# Side-chain swaps in a nanobody modelled against SecD

Target, the preprotein translocase subunit SecD from Pseudomonadota (possibly one domain of it): MWRSGFVVGLLVVAGCSGPPPAPQGEWSCISDDGRLFVDVAYVGDGMKRGTARMTQSDGALDFDVQMTFQGIWALKADKLTESMTVEIVSAIANGAPMPVENQAVLRNGFGAEQVATVKVTGPDAMALINDVYGLSCTRA

Starting nanobody: QVQLVESGGGLVQAGGSLRLSCAASGFKFNNPEVAWYRQAPGKEREWVAAIFLLAGLIKYADSVKGRFTISRDNAKNTVYLQMNSLKPEDTAVYYCYVNPSGKYWGQGTQVTVSA

The predicted pose of the binder on its target:
């Protein structure tokens, strides 16, 4: 059983008449290549927070990295701009702790400002797509 | 469209050094693995070294450990393979490969190590 510092899907108790428009809300996302898993909350005040796991066991390099993040987001038309502070919870590479210099590279890379296109693909589904890869997300 | 271009191959005497470059264009991957493979005449393509660009993680085949060094230059979107203490057995066409998004291969660069 996993434990999260994000204790419970926080319900908006204001009794809104449906989910807020994407990307706002809580989402579980997976990258197209299946290596990146993200649980993210996009809050209406432009804050984001969540967790991510990045893992590979079928390439020349094996790794398993778990992260938390908090940051900011803004939507203009279908373009989502976001950046965040990342903390490494655990990082294993090739059976050993990932070197701290590699952890720093990872933290900076994930935290850097990104721009993605939001594509609504269903009532509880969206894709976040940029020049590099896409995330397929389902409301949590 | 992703394009990979290798360069830096050539003829060198045993014990010498070469530096290969793999320059990518149209290539922006969140979490790519870049690898070098080589293929000697009449042999199957074999893995040489890999780097996971996002975290800078590196792994080498046993046959090249201590002699080859993989590195990257983010500003130039380029991965390098520094090959030192070259042996005739290193003679091959060297290929750059990007995993996993497109499984793209470069066209290769010839390395010939004379005795």
């Amino acid at each position: 059983m996993w434990r999260s510092g994000f204790v419970v899907g926080l319900l908006v108790v204001a009794g809104c008449s449906g989910p807020p428009p994407a990307p706002q809300g809580e989402w579980s996302c997976i990258s197209d290549d299946g290596r990146l898993f993200v649980d993210v909350a996009y809050v209406g005040d432009g804050m984001k927070r969540g967790t991510a796991r990045m893992t590979q066991s079928d390439g020349a390099l094996d790794f398993d990295v778990q992260m938390t993040f908090q940051g900011i987001w803004a939507l203009k038309a279908d373009k989502l701009t976001e950046s965040m502070t990342v903390e490494i919870v655990s990082a294993i590479a090739n059976g050993a702790p990932m070197p701290v210099e590699n952890q720093a590279v990872l933290r900076n890379g994930f935290g850097a400002e990104q721009v993605a296109t939001v594509k609504v693909t269903g009532p509880d589904a969206m894709a976040l797509i940029n020049d590099v890869y896409g995330l397929s997300c389902t409301r949590a | 469209q992703v394009q990979l271009v290798e360069s830096g191959g050539g003829l060198v005497q045993a014990g010498g050094s070469l530096r290969l470059s793999c320059a990518a264009s149209g290539f922006k991957f969140n979490n790519p693995e870049v690898a070098w493979y080589r293929q000697a005449p009449g042999k199957e393509r074999e893995w040489v070294a890999a780097i996971f660009l996002l975290a800078g993680l590196i792994k080498y085949a046993d046959s090249v450990k201590g002699r080859f060094t993989i590195s990257r230059d983010n500003a130039k979107n380029t991965v390098y393979l520094q090959m030192n203490s070259l042996k005739p057995e290193d003679t091959a066409v060297y290929y750059c490969y990007v995993n996993p998004s497109g499984k793209y291969w470069g066209q290769g660069t010839q390395v010939t190590v004379s005795a």

The site considered here spans strands, loops and a helical stretch of the target, and it mixes nonpolar side chains with polar and charged ones. Residues are numbered sequentially along each chain, not by an antibody scheme. All structures and outcomes were computed rather than measured, with each effect judged by comparing predicted interfaces. Every variant was built on and compared with the best design so far, called the reference.

## The CDR1 and CDR2 loops

The first variant combined K28W in CDR1 with A55G in CDR2. The starting nanobody had no reliable pose, so neither Lys28 nor Ala55 had known partners. The pair was computed to be unfavorable. The variant could not be placed reliably either, leaving no contacts to explain the result.

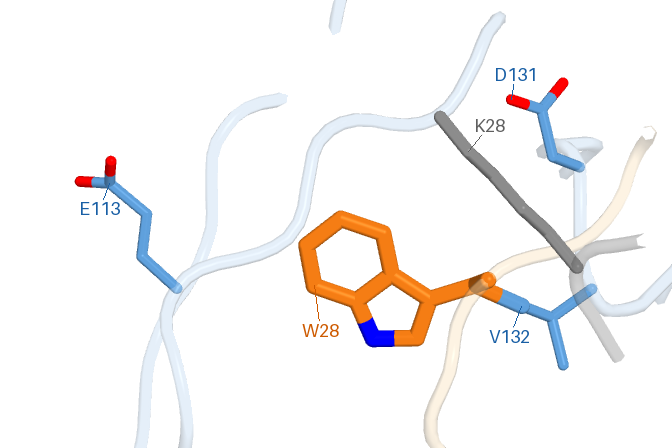
The K28W swap with target Glu113, Asp131 and Val132, showing the old side chain in gray, the new one in orange and target residues in blue. Only one of the repeated predictions is pictured each time, with dashes for its possible hydrogen bonds; the text follows the consensus of the predictions, so the two can differ.

G56P replaced the binder's Gly56, a CDR2 residue likewise without assigned contacts. The calculation disfavored it, and the pose stayed uncertain. Proline restricts a backbone far more than glycine does, which may have suited this loop poorly.

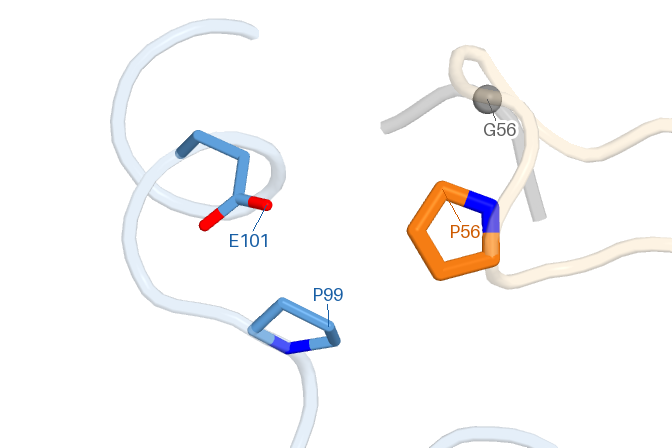
The G56P swap with target Pro99 and Glu101, with the old binder laid onto the new pose.

F52R and L54Y changed two nonpolar CDR2 residues, Phe52 and Leu54, whose partners were also unknown. Together they were predicted to impair binding. No dependable pose emerged to show what the added charge or hydroxyl did, and the starting design remained the reference.

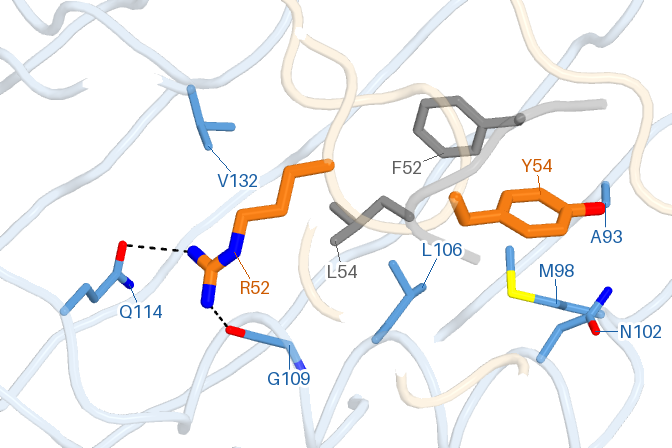
The F52R and L54Y swaps with target residues including Met98, Asn102, Leu106 and Gly109.

N31Y and P32K altered neighbors in CDR1, where Asn31 and Pro32 had no established contacts. This variant was strongly favored by the calculation and became the reference. It had a well-defined pose, in which the binder's Tyr31 rested on target Leu36, Met54, Val132 and Tyr133, while its Lys32 formed a salt bridge with target Asp33. An aromatic ring on a nonpolar patch and an adjacent charge pair plausibly anchored the loop, although their separate contributions are unknown.

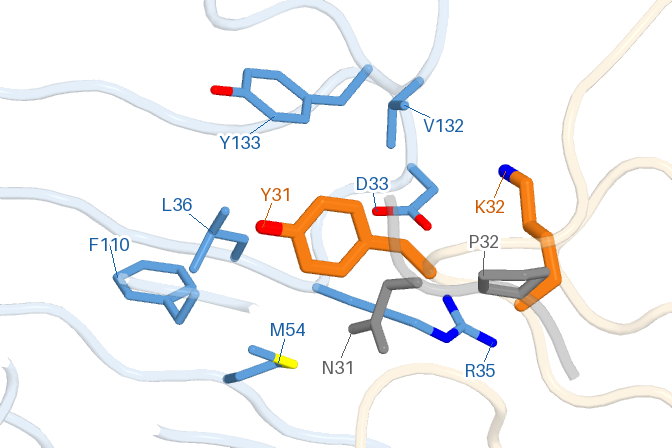
The N31Y and P32K swaps with target residues including Asp33, Leu36, Met54, Val132 and Tyr133.

## Around target Asp58, Leu61 and Phe63

The next variant paired A55S with N99F in CDR3. The binder's Ala55 had touched target Met98 and Leu106 and made a backbone hydrogen bond to Asn102, while its Asn99 had hydrogen-bonded to both the side chain and backbone of target Asp58. The combination was computed to be highly unfavorable, and the model no longer settled on a pose. Serine brought a hydroxyl to a nonpolar contact, and phenylalanine could not supply asparagine's side-chain hydrogen bonds. Either might have been responsible.

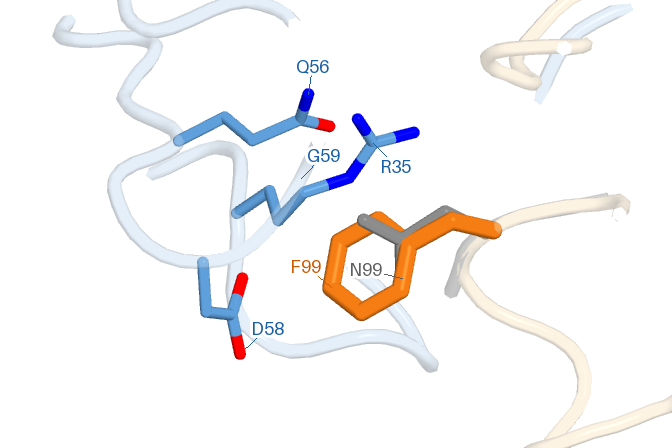
The N99F swap with target Arg35, Gln56, Asp58 and Gly59.

F52I removed the ring of the binder's Phe52, which had lain against target Met54 and Phe63. The swap was predicted to impair binding. Ile52 kept Phe63 and reached Leu61 but lost Met54. The binder's Glu33 also lost its packing on target Leu61, and its Pro100 drew away from target Asp33. A smaller, branched side chain probably filled this space less well than a flat ring.

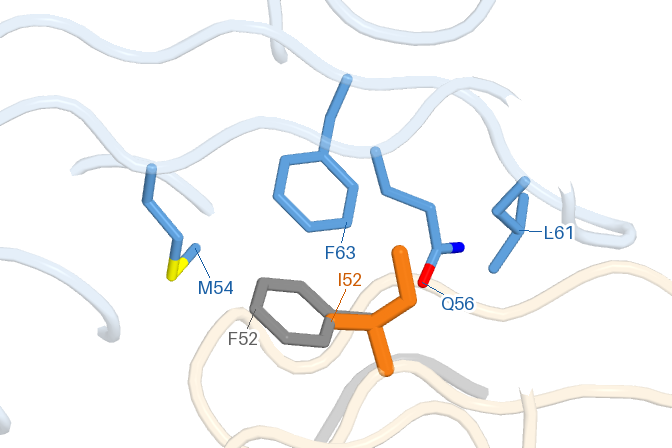
The F52I swap with target Met54, Gln56, Leu61 and Phe63.

L57N changed the binder's Leu57, a CDR2 residue nestled among target Leu61, Ala93, Met98 and Asn102. The calculation disfavored it heavily, and the pose became unreliable. Asparagine is close to leucine in size, so the likely problem was polarity: these mostly nonpolar neighbors offered an amide little in return for shedding its water.

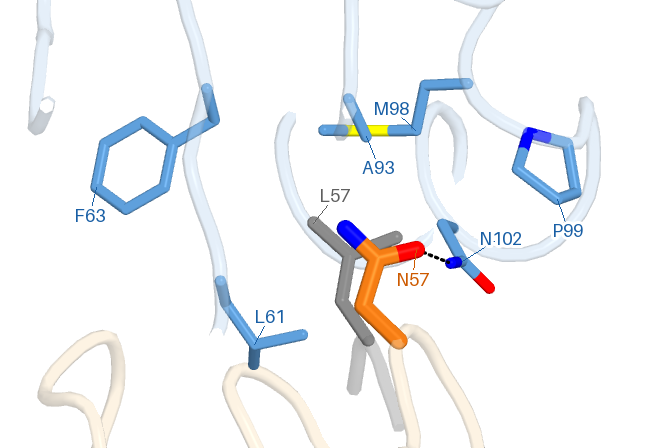
The L57N swap with target residues including Leu61, Ala93, Met98 and Asn102.

E33V took an acid out of CDR1. The binder's Glu33 had hydrogen-bonded to target Gln56 and the backbone of Ala60 and Leu61, and had packed along Gly59 to Leu61. The swap was predicted to improve binding and joined the reference. Val33 gave up those hydrogen bonds and sat against target Gln56 and Phe63.

Other contacts shifted too. The binder's Lys28 gained a backbone hydrogen bond with target Asp131, its Phe52 reached Leu61, and its Lys59 reached Asn94. Meanwhile its Asn99 lost a hydrogen bond to target Asp58, and its Pro100 left Asp33. A compact hydrocarbon may have suited this spot because burying a carboxylate can cost more than its hydrogen bonds repay.

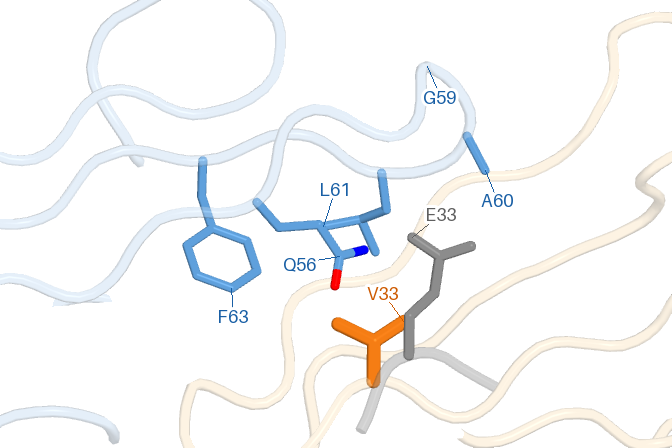
The E33V swap with target Gln56, Gly59, Ala60, Leu61 and Phe63.

## The target's Val132 loop and Asn102 helix

K28S and A55L were introduced together. The binder's Lys28 had packed on target Asp131 and Val132 besides making its backbone bond to Asp131, and its Ala55 had touched and hydrogen-bonded to target Asn102. This pair was computed to be very unfavorable. Ser28 only grazed Asp131, while Leu55 kept the backbone bond and met Met98 and Leu106. The binder's Pro100 regained target Asp33, but its Asn30 lost Val132 and its Phe52 lost Leu61. Both loops may have been seated less well, though the two effects could not be separated.

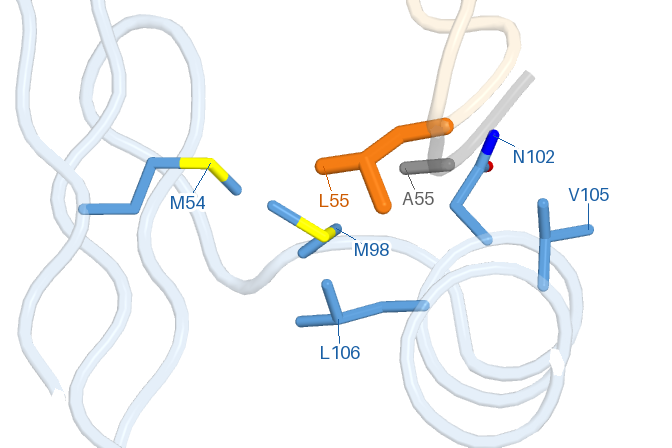
The A55L swap, made alongside K28S, with target Met54, Met98, Asn102, Val105 and Leu106.

Another variant joined N30R in CDR1 to I58T in CDR2. The binder's Asn30 had leaned on target Val132, and its Ile58 had only brushed Leu61. The calculation favored the pair, and both swaps were carried forward. Arg30 and Thr58 had the same partners as the residues they replaced, so their own contacts did not explain the gain. Elsewhere, the binder's Phe52 added target Met98 and Leu106 and its Ala55 added Leu106, while its Lys28 lost its packing and bond with Asp131. A closer fit of CDR2 on the nonpolar surface was one possible cause.

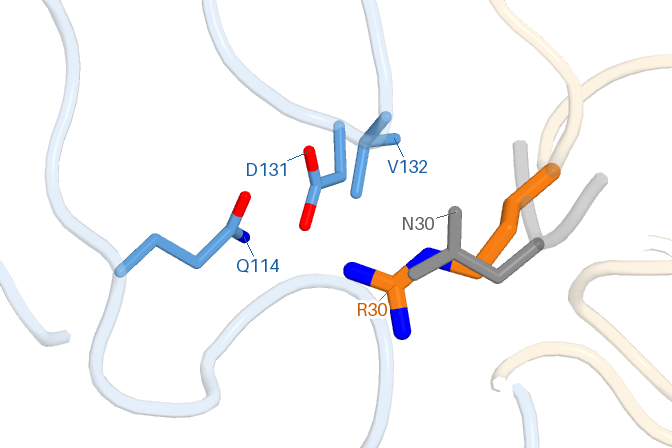
The N30R swap with target Gln114, Asp131 and Val132.

A55L was then combined with S101R in CDR3. The binder's Ala55 had contacted target Asn102 and Leu106, with its backbone bonded to Asn102, and its Ser101 had skimmed target Asp32 and Asp33. Binding was predicted to be greatly impaired. Leu55 touched target Met98, Asn102, Val105 and Leu106 but lacked the backbone bond. Arg101 packed on target Asp32 and bonded to its backbone, and the binder's Lys32 added packing on target Asp33. However, the binder's Phe52 lost Leu61, Met98 and Leu106, suggesting that the new contacts came at the expense of central packing.

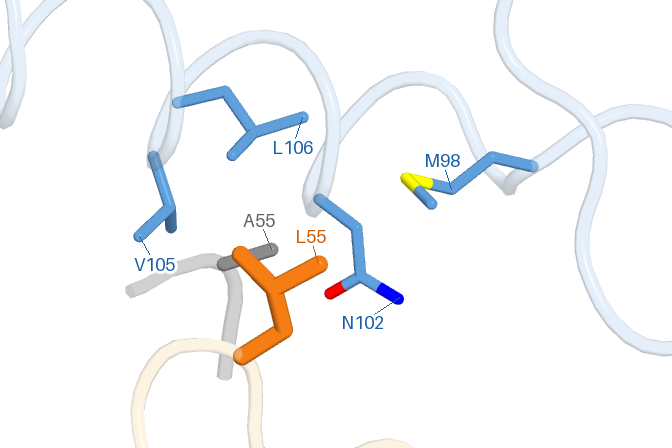
The A55L swap, made alongside S101R, with target Met98, Asn102, Val105 and Leu106.

## CDR2 and its neighboring loops

L57H came with P100T in CDR3. The binder's Leu57 had packed against target Leu61, Met98, Pro99 and Asn102, whereas its Pro100 had made only glancing contact with Asp33 and Arg35. The variant was disfavored by the calculation. His57 kept all of leucine's partners and added Ala93, and Thr100 remained peripheral. The binder's Ala55 also gained target Met98, and its Asn99 gained a hydrogen bond to Arg35. These additions did not account for the result. Histidine's polarity may have been a drawback, as inferred for asparagine here, or losing proline may have loosened CDR3.

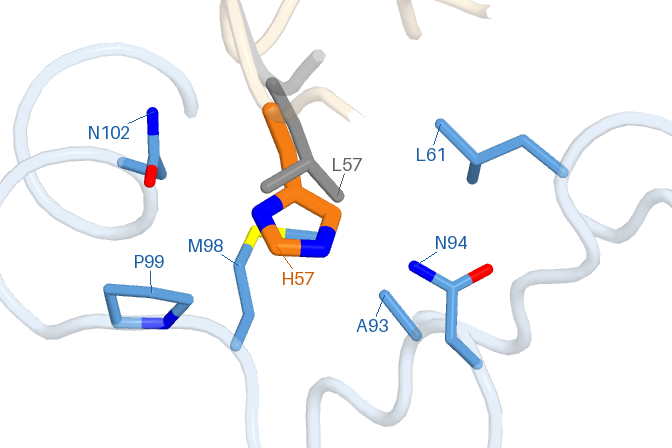
The L57H swap with target residues including Leu61, Ala93, Met98, Pro99 and Asn102.

A55L was also tried alone, replacing the binder's Ala55 where it touched target Asn102 and Leu106 and bonded to Asn102. It was computed to be unfavorable. Leu55 preserved the backbone bond and packed on Met98 and Leu106. The binder's Leu57 gained target Phe63 and Ala93, and its Pro100 gained Asp33, but its Val33 lost Phe63 and its Phe52 lost Leu61 and Met98. The extra bulk seemed to shift the loop and disturb its neighbors. Consistent with that, Phe52 had lost Leu61 in each earlier variant carrying Leu55.

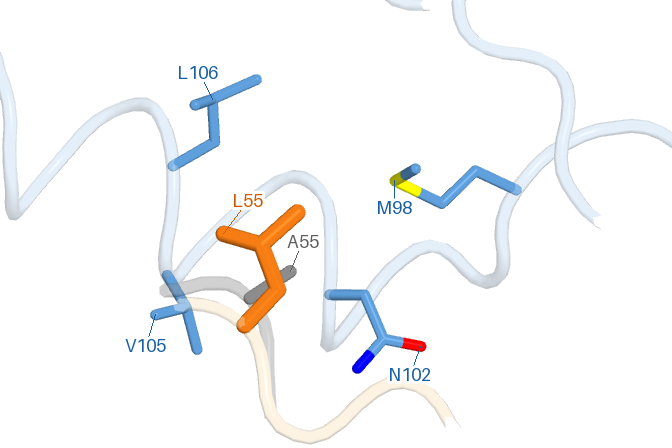
The A55L swap on its own, with target Met98, Asn102, Val105 and Leu106.

A further variant paired A55L with N99R. The binder's Ala55 had the same contacts with target Asn102 and Leu106, and its Asn99 had by now a backbone hydrogen bond to target Arg35. These swaps were predicted to impair binding. Leu55 sat as it had alone, and Arg99 formed a salt bridge with target Asp58. The binder's Leu57 and Pro100 made the same gains as before, but its Lys32 lost the salt bridge to target Asp33, its Val33 lost Phe63 and its Phe52 lost Leu61. One charge pair had replaced another, apparently without relieving the crowding from leucine.

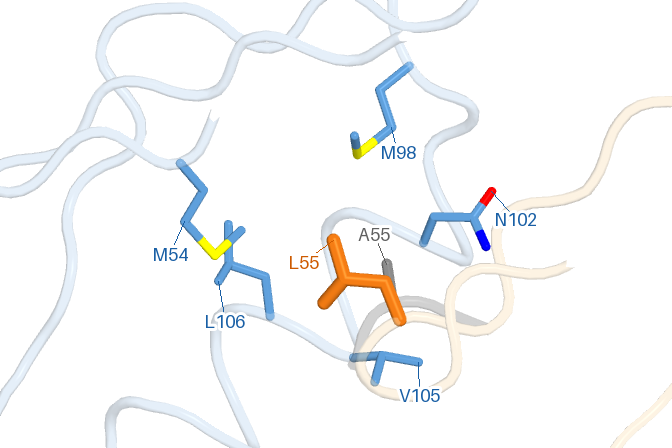
The A55L swap, made alongside N99R, with target Met54, Met98, Asn102, Val105 and Leu106.

Y31R and F52Y changed two of the binder's aromatic residues. Tyr31 had covered target Leu36, Met54 and Tyr133, and Phe52 had contacted target Leu61, Phe63, Met98 and Leu106. The calculation strongly disfavored the combination. Arg31 touched just Val132, and Tyr52 retained only Leu61 and Phe63. The binder's Leu54 also lost target Phe110, and its Ala55 lost packing on Asn102. Both swaps added polarity against nonpolar surfaces, so either or both could have caused the decline.

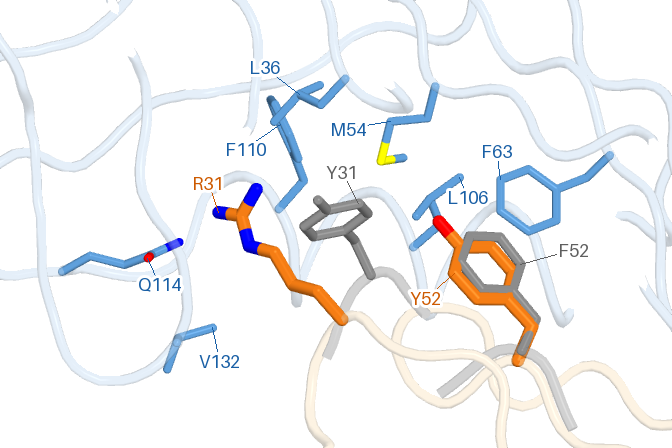
The Y31R and F52Y swaps with target residues including Leu36, Met54, Phe63, Leu106 and Val132.

## What this target wants from a binder

The best design overall carried N30R, N31Y, P32K, E33V and I58T. It was predicted to bind far better than the starting nanobody, with a confidently modelled interface.

Its sequence: QVQLVESGGGLVQAGGSLRLSCAASGFKFRYKVVAWYRQAPGKEREWVAAIFLLAGLTKYADSVKGRFTISRDNAKNTVYLQMNSLKPEDTAVYYCYVNPSGKYWGQGTQVTVSA

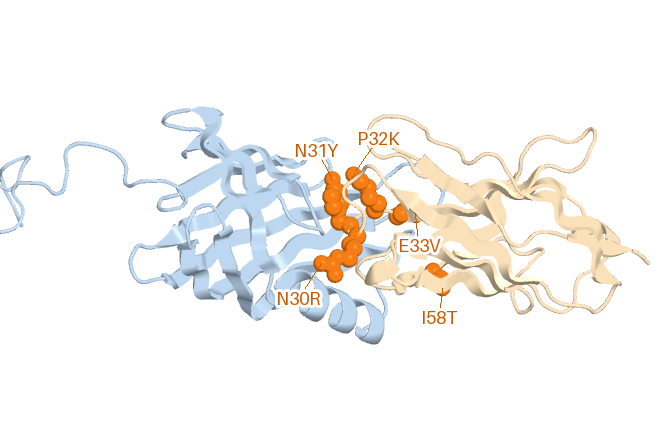
The whole final complex, with the target in pale blue, the binder in pale orange and side chains that differ from the start as orange spheres.

The predictions favor an interface carried mainly by CDR1 and CDR2. In CDR1, they favor an aromatic residue at position 31 over target Leu36, Met54 and Tyr133, together with a positive charge at 32 facing target Asp33. Position 33 is best served by a small nonpolar side chain beside target Leu61 and Phe63. Arg30 and Thr58 are supported only as a pair.

In CDR2, the predictions favor phenylalanine at 52 and leucine at 57 against the surface around target Leu61 and Met98, with the binder's Leu54 resting on target Met54, Gly109 and Phe110. They also favor keeping the binder's small Ala55 and Gly56, whose backbones hydrogen-bond to target Asn102.

The clearest things to avoid, each disfavored as a single swap, are isoleucine at 52, the bulk of leucine at 55, proline at 56 and a polar amide at 57. Added contacts in CDR3 came only in disfavored combinations, so they offer no predicted reason to give up the nonpolar packing of CDR1 and CDR2.